The target is a ketosteroid isomerase-related protein from the Terrabacteria group.

Target sequence: MTKNQEFFQKVNEAFASGDVDFLMENLAEDIQWEMVGNQKIQGKESVMEMLEPMRGVTLKDYVTNNIITHGNVAVIEGKMTVPDDGKDKTYAFCDIYKLHKFKNGKIKELTAFLIEVDEA

Starting nanobody, numbered sequentially along the chain: EVQLVESGGGLVQAGGSLRLFCAASGFTFDDYLVAWLRQAPGKRREWVAYIVSDGRTGYADSVRDRFTISRDNAKNTVSLQMNSLKPEDTAIYFCAAKSIYSILVTLSLFRFDHWGQGTQVTVSS

A model of the two together, with the target as the first chain:
């Protein structure tokens, strides 16, 4: 596993376990996080405010299928399941990350594609 | 049926206090973050405070140290103690709830799943 693939494995584990400190430590100050078809957050402070309530929240079924890396770009594809008023909803995700540099980079861009695939 | 019902609004003199209440029903309360938001005349709605089911809180800078949010999970209630009120705090106050698990889905802390009707708070000078 390359160093960047190891890094993105840790990013996935942090999302799954609510490790907000790890996520925040690894964001560029000018991060842009877009949920395609939904909205965009600009800047590390705004992302930190969004993530803080998630601290320590553990997702039951956060599964990473593929981590594809090329240079400062990564694609992470998988599924997650979240509780929804007594039932679960499953989402497939495909997230494109760009680091601000190739080596020991911080996340500068995150473009997320999220599709519900387990309808009640 | 999901319901959030606010109460405790009213008219108060500057420097005074009010306590707002929000009663929740029809959803798994412990899975939800609950927030108070407010909308003053001619202004956009803004968040005021939130509280997670484990008791962690957040406050907007404009109300920090004056307002205190609390929740009672056994009674499915949230309250907002508002002290040292200023005319600028005049607004309709809304209780709103968001599943803590849906933050990553919506990419927003403040896109709430359920809303109350609002209660008017008026602070006279």

All structures and binding effects described here were computed, not measured.

With Y50F, in CDR2, the binder was predicted to bind the target worse than the starting design did. Both rings rested against the target's P53, so the only chemical difference was the missing hydroxyl. The contacts did not reveal why that group mattered, and the starting sequence remained the working design.

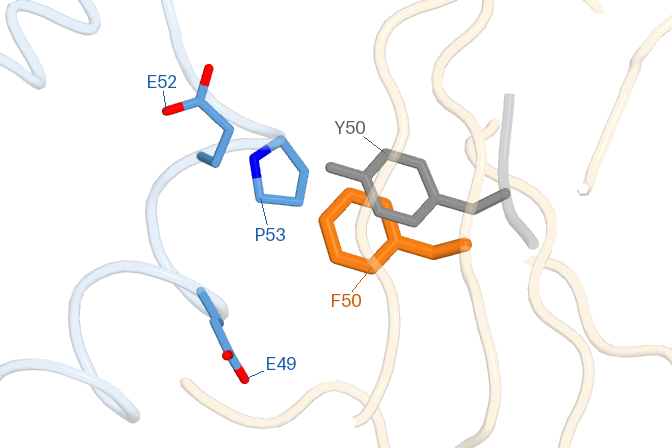
Y50F beside the target's E49, E52 and P53, with the old side chain in gray, the new one in orange and target residues in blue. Here and below, any dashes link polar atoms that lie close in one sampled model; the text counts only contacts that most of the models share.

The prediction for V105I, in CDR3, was that it strengthened binding. Like valine, isoleucine lay against Y91 and L114 on the target's strands, and its extra carbon may have filled that hydrophobic patch more snugly. Elsewhere, the backbone of the binder's T28 gained a hydrogen bond to the target's D85. This variant became the working design.

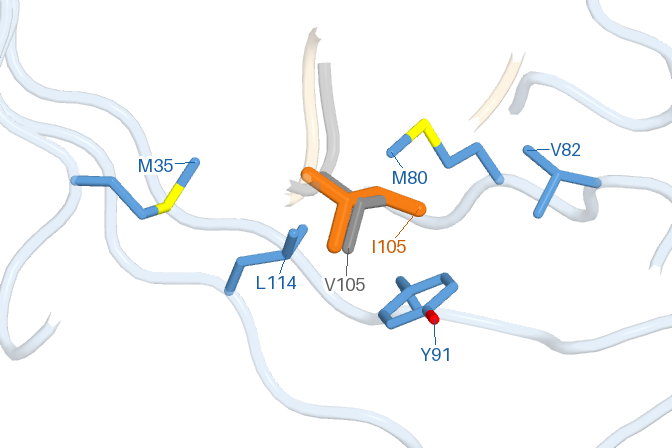
V105I among the target's M35, M80, V82, Y91 and L114.

Following Y32F, in CDR1, modelled binding was about the same. Tyrosine had leaned on D85, in a target loop, and hydrogen-bonded to it, whereas phenylalanine only grazed it. The binder's T28 also lost its bond to D85, and its L104 left the target's F15. New contacts from the binder's I100 and I103 to the target's M54 and P53 may have compensated. The swap was not kept.

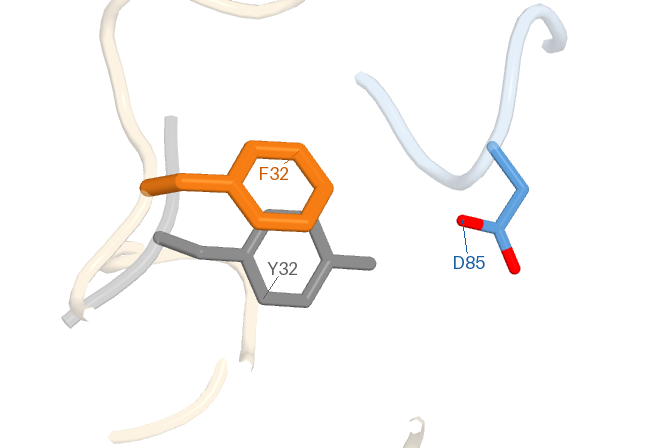
Y32F next to the target's D85.

With I100P, in CDR3, the binder was expected to bind far worse. Isoleucine had sat against the target's P53 and V57, but the proline variant could not be placed on the target reliably. Proline restricts the backbone and lacks an amide hydrogen, so it may have distorted the loop that supplied most of the interface. I100 stayed.

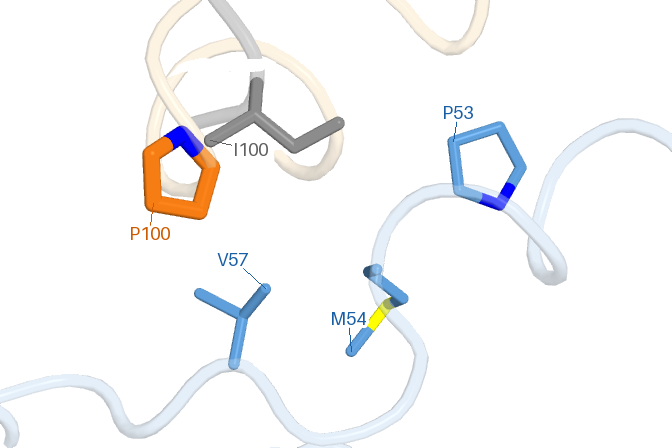
I100P with the target's P53, M54 and V57.

The calculations suggested that I105L left binding essentially unchanged. Leucine met the same target residues, Y91 and L114. The two side chains are equal in size, so alongside the earlier valine result this suggested that hydrophobic bulk counted for more here than the position of the branch. The working design retained isoleucine.

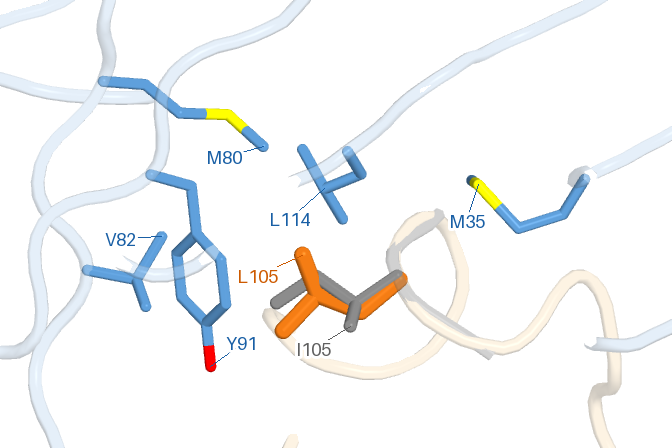
I105L among the target's M35, M80, V82, Y91 and L114.

After I103L, also in CDR3, predicted binding was reduced. Isoleucine had touched M50 and M54 on a target helix, while leucine touched P53 and M54, and the binder's L109 lost its own contact with P53. Against this helix shape seemed to matter, perhaps because moving the branch gave up M50 and disturbed a neighbor. The swap was dropped.

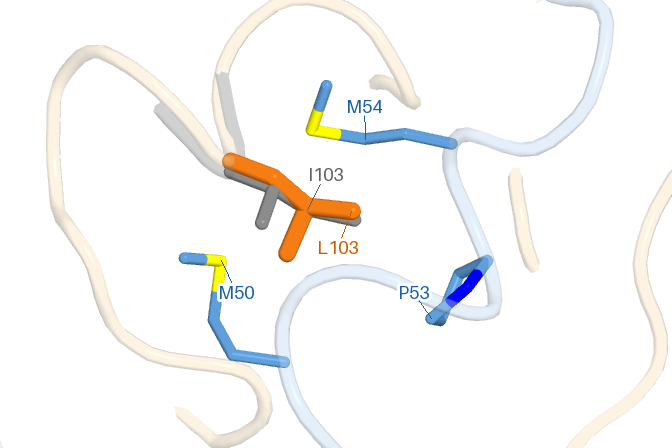
I103L against the target's M50, P53 and M54.

With L107G, in CDR3, the binder was predicted to bind about equally well. Leucine had reached the target's W33, E34, M35, I41 and M50, with a backbone hydrogen bond to Q39, and glycine merely skimmed that surface. Other contacts shifted in both directions: the binder's I100 and I103 gained on the target helix, its L104 traded the target's W33 for L59, and CDR1 loosened around the target's D85. These shifts did not clearly explain how so much contact could go at so little cost. L107 was retained.

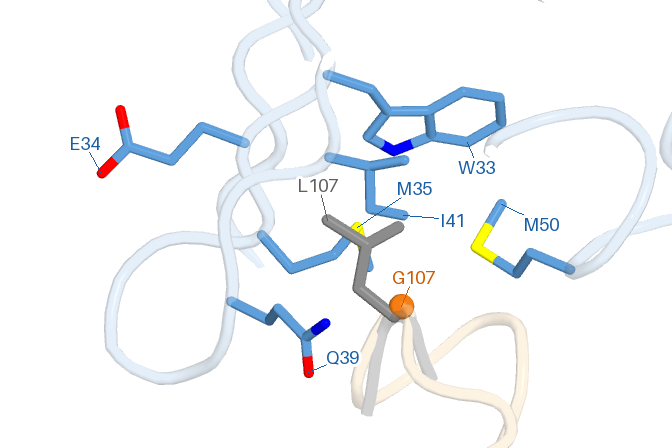
L107G with the target's W33, E34, M35, Q39, I41 and M50.

The forecast for T28N, in CDR1, was that it left binding much as it was. Threonine and asparagine both hydrogen-bonded to the target's D85 through their backbone, which probably explains why exchanging one small polar side chain for another mattered little. The working design kept T28.

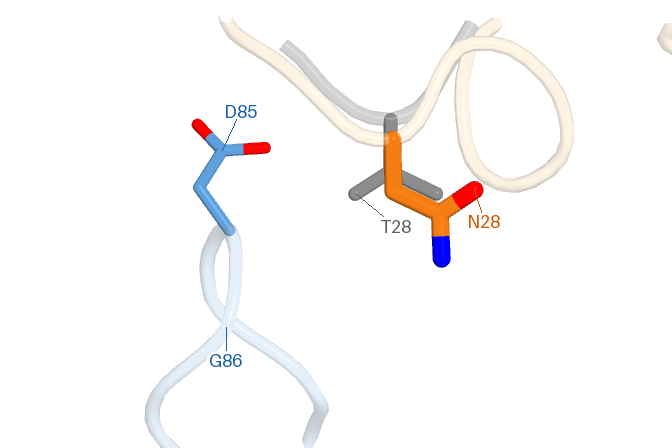
T28N near the target's D85 and G86.

Following Y32G, computed binding was sharply reduced. Tyrosine had both touched and hydrogen-bonded to the target's D85, and with glycine no trustworthy arrangement of the complex emerged. Since phenylalanine had been tolerated, the lost hydroxyl was an unlikely cause. More plausibly, the ring supported the binder's loops, or glycine made CDR1 too flexible. Y32 stayed.

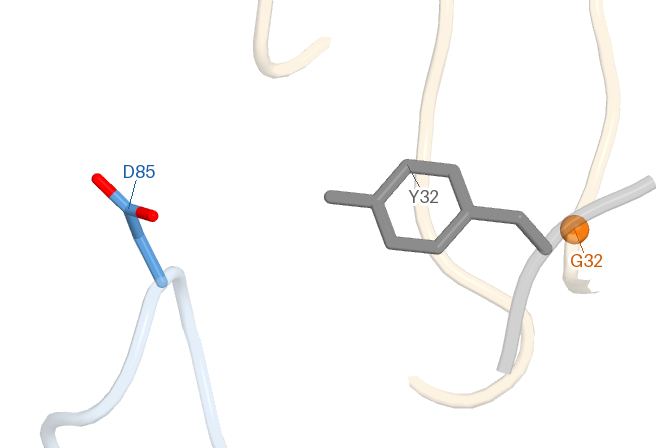
Y32G with the target's D85.

With T28Y+I100W, the binder was expected to bind much worse. In the working design, T28 bonded to the target's D85 and I100 lay against its P53 and V57, but the variant's position on the target was too uncertain to read new contacts. Tryptophan may have been too bulky for the space, although neither swap was tested alone. Both were discarded.

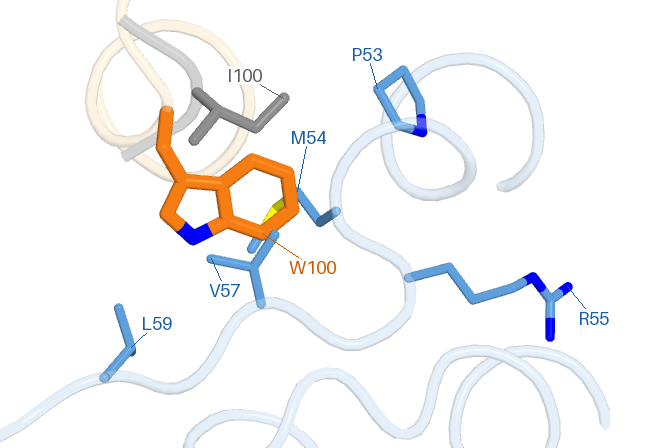
I100W, laid onto the working design's pose, with the target's P53, M54, R55, V57 and L59.

The prediction was that T28V+Y101L left binding roughly unchanged. In CDR3, leucine held on to the target's V57, L59 and V82, losing only P83 from tyrosine's set. In CDR1, both V28 and Y32 came away from the target's D85. Meanwhile the binder's S99 picked up P83, including a hydrogen bond to its backbone, and I100 reached the target's M54, which may have balanced the losses. Neither swap was carried forward.

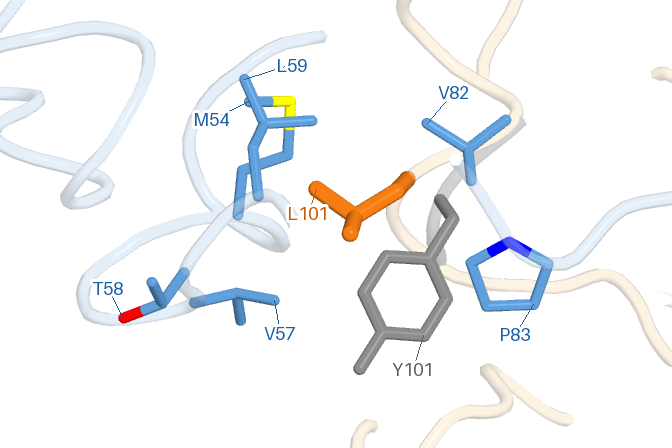
Y101L among the target's M54, V57, T58, L59, V82 and P83.

Following S99N+R111E, both in CDR3, predicted binding was enhanced. Serine had made no consistent contact in the working design, whereas the longer asparagine hydrogen-bonded to the backbone of the target's P83. Glutamate gave up arginine's hydrogen bond to the target's N38 and only brushed N38 and Q39, while the backbone of the binder's T106 gained a bond to Q39. The new hydrogen bonds were a plausible source of the gain, but the credit could not be divided between the swaps. Both entered the working design.

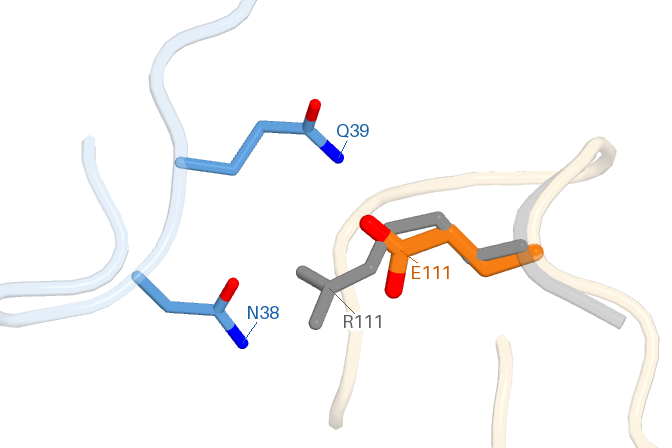
R111E beside the target's N38 and Q39.

With L33Y, in CDR1, the binder was predicted to bind less well. Leucine had rested on the target's P53, and tyrosine found no lasting contact, perhaps because its long, rigid ring did not fit the same space. The binder's L109 gained a contact with the target's M50, apparently too little to compensate. L33 was kept.

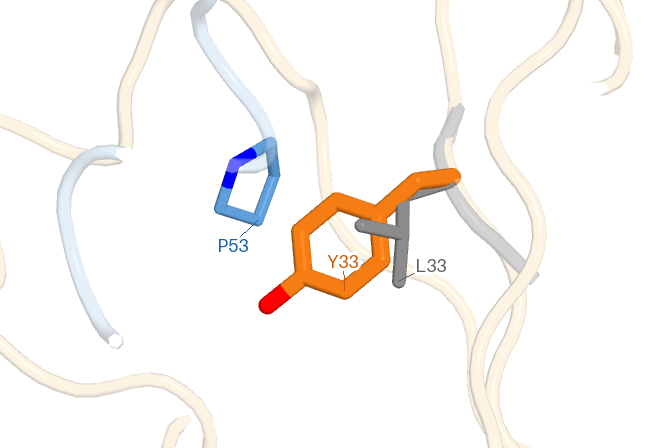
L33Y near the target's P53.

The calculations indicated that D31I, in CDR1, made little difference to binding. Aspartate had scarcely reached the target's P83, while isoleucine settled against it, and the binder's L107 added a contact with the target's Q39. Extra contact evidently did not guarantee a better prediction, and the swap was left out.

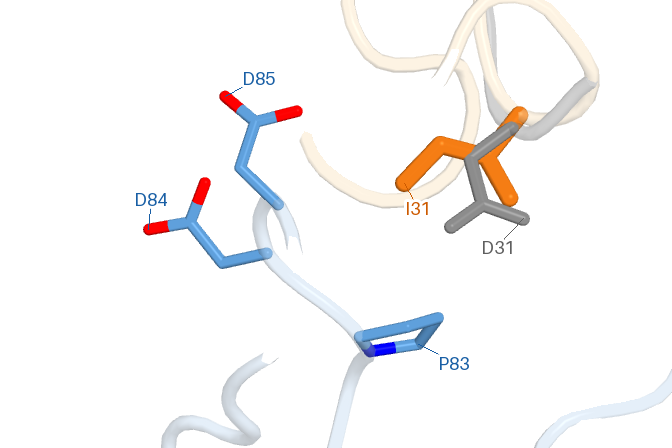
D31I alongside the target's P83, D84 and D85.

After R56E+L104I, modelled binding was reduced. In CDR2, arginine had hydrogen-bonded to the backbone of the target's E52, P53 and R55. Glutamate could not donate those bonds, and it put a negative charge near E52. In CDR3, leucine had nestled against the target's F15, W33 and M54, whereas isoleucine met M54 and M80 and missed both aromatic rings. Either change could have accounted for the decline, and neither was kept.

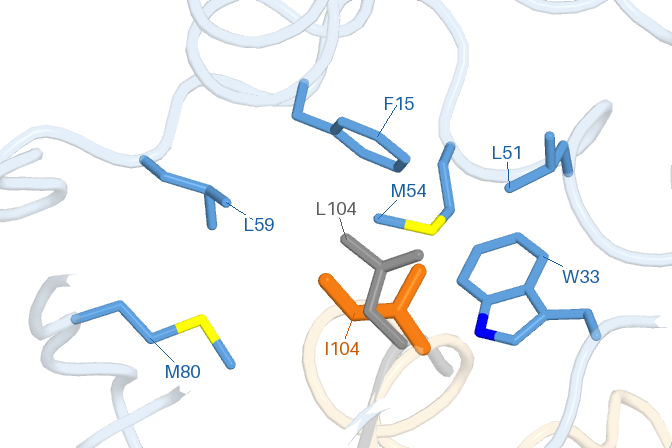
L104I among the target's F15, W33, L51, M54, L59 and M80.

With G58K, in CDR2, the binder was expected to bind better. Glycine had made no stable contact, and lysine came just within reach of E49 on the target helix. Opposite charges attract without close packing, which may explain the benefit of so light a touch. Elsewhere, the binder's L107 gained a contact with the target's Q39 as T106 lost its bond there, and R56 stopped leaning on the target's R55. This variant became the working design.

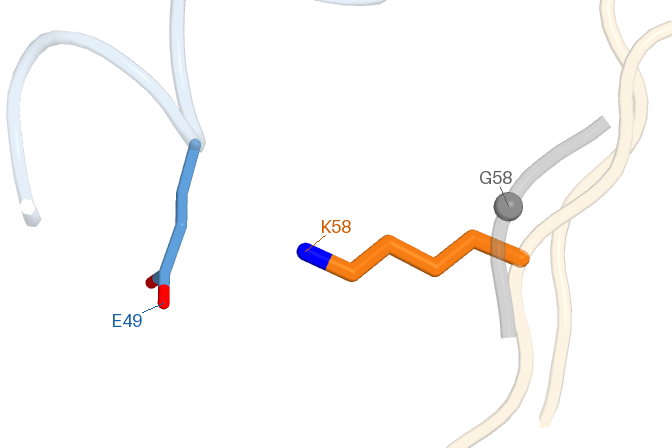
G58K near the target's E49.

The prediction for K58H+Y101K was that it greatly weakened binding. Histidine, which is mostly uncharged, grazed the target's E52 in place of E49. Lysine at 101 kept the target's V57 and L59 but lost V82 and P83, and the binder's T28 and R56 each lost a hydrogen bond. Leucine had been tolerated at 101 in an earlier pair, so a charge in this hydrophobic patch was a reasonable suspect, though losing K58 could also have contributed. The pair was dropped.

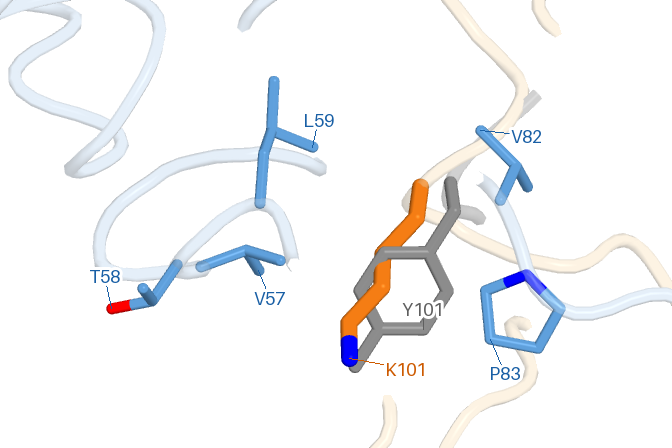
Y101K with the target's V57, T58, L59, V82 and P83.

Following L109P, in CDR3, computed binding was essentially unaltered. Proline preserved leucine's contact with the target's P53 and added M50. The binder's T106 regained its backbone bond to the target's Q39, while I105 and L107 lost touch with the target's V82 and E34, respectively. This part of the loop seemed to accommodate proline, unlike position 100, but the swap was not adopted.

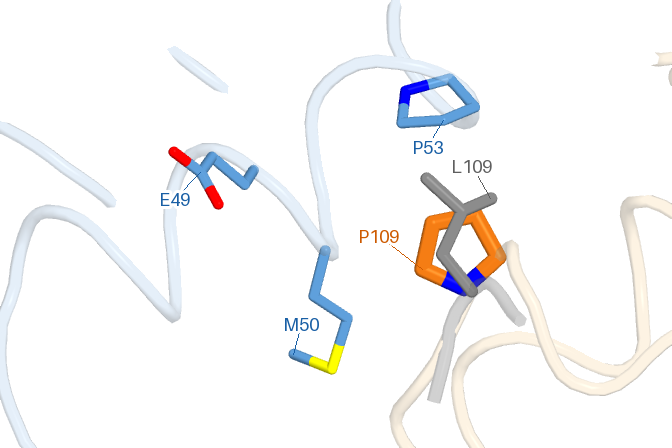
L109P against the target's E49, M50 and P53.

The best design overall carried G58K+S99N+V105I+R111E. It was predicted to bind far better than the start, and its interface was modelled with confidence.

Final sequence: EVQLVESGGGLVQAGGSLRLFCAASGFTFDDYLVAWLRQAPGKRREWVAYIVSDGRTKYADSVRDRFTISRDNAKNTVSLQMNSLKPEDTAIYFCAAKNIYSILITLSLFEFDHWGQGTQVTVSS

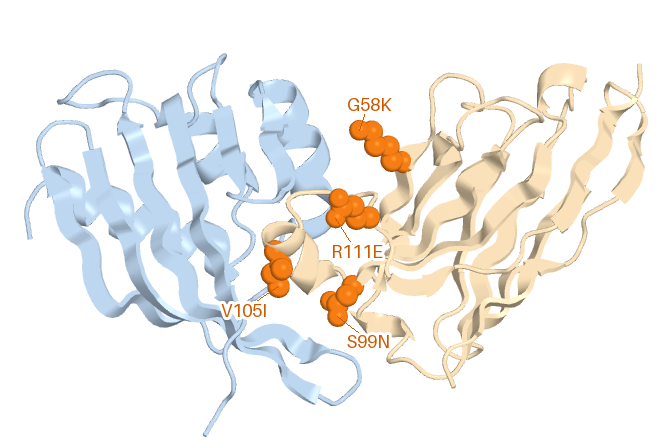
The whole final complex, with the target in pale blue, the binder in pale orange and the side chains that differ from the start as orange spheres.

Taken together, the predictions favored a binder that laid a hydrophobic CDR3 across the target's helix and neighboring strands. The binder's I100 and I103 covered the helix around P53, Y101 spanned V57, L59, V82 and P83, and L104 reached F15 and W33. Isoleucine was preferred to leucine at 103, while either served at 105, where valine did less well. The binder's L33, Y50, V52 and L109 also gathered around the target's P53, with leucine favored over tyrosine at 33 and tyrosine over phenylalanine at 50.

Around that core, the favored binder had an aromatic ring at 32, arginine at 56 to bond with the target's backbone, and lysine at 58 near the acidic E49. It also carried N99 and E111, tested only as a pair, which in the final model hydrogen-bonded to the target's P83 backbone and Q39. Binder positions 28, 31, 107 and 109 each accepted a swap with little predicted effect. The changes to avoid were glycine at 32 and proline at 100 and, with less certainty because they came in pairs, great bulk at 100, a charge at 101, isoleucine at 104 and an acid at 56 facing the target's E52.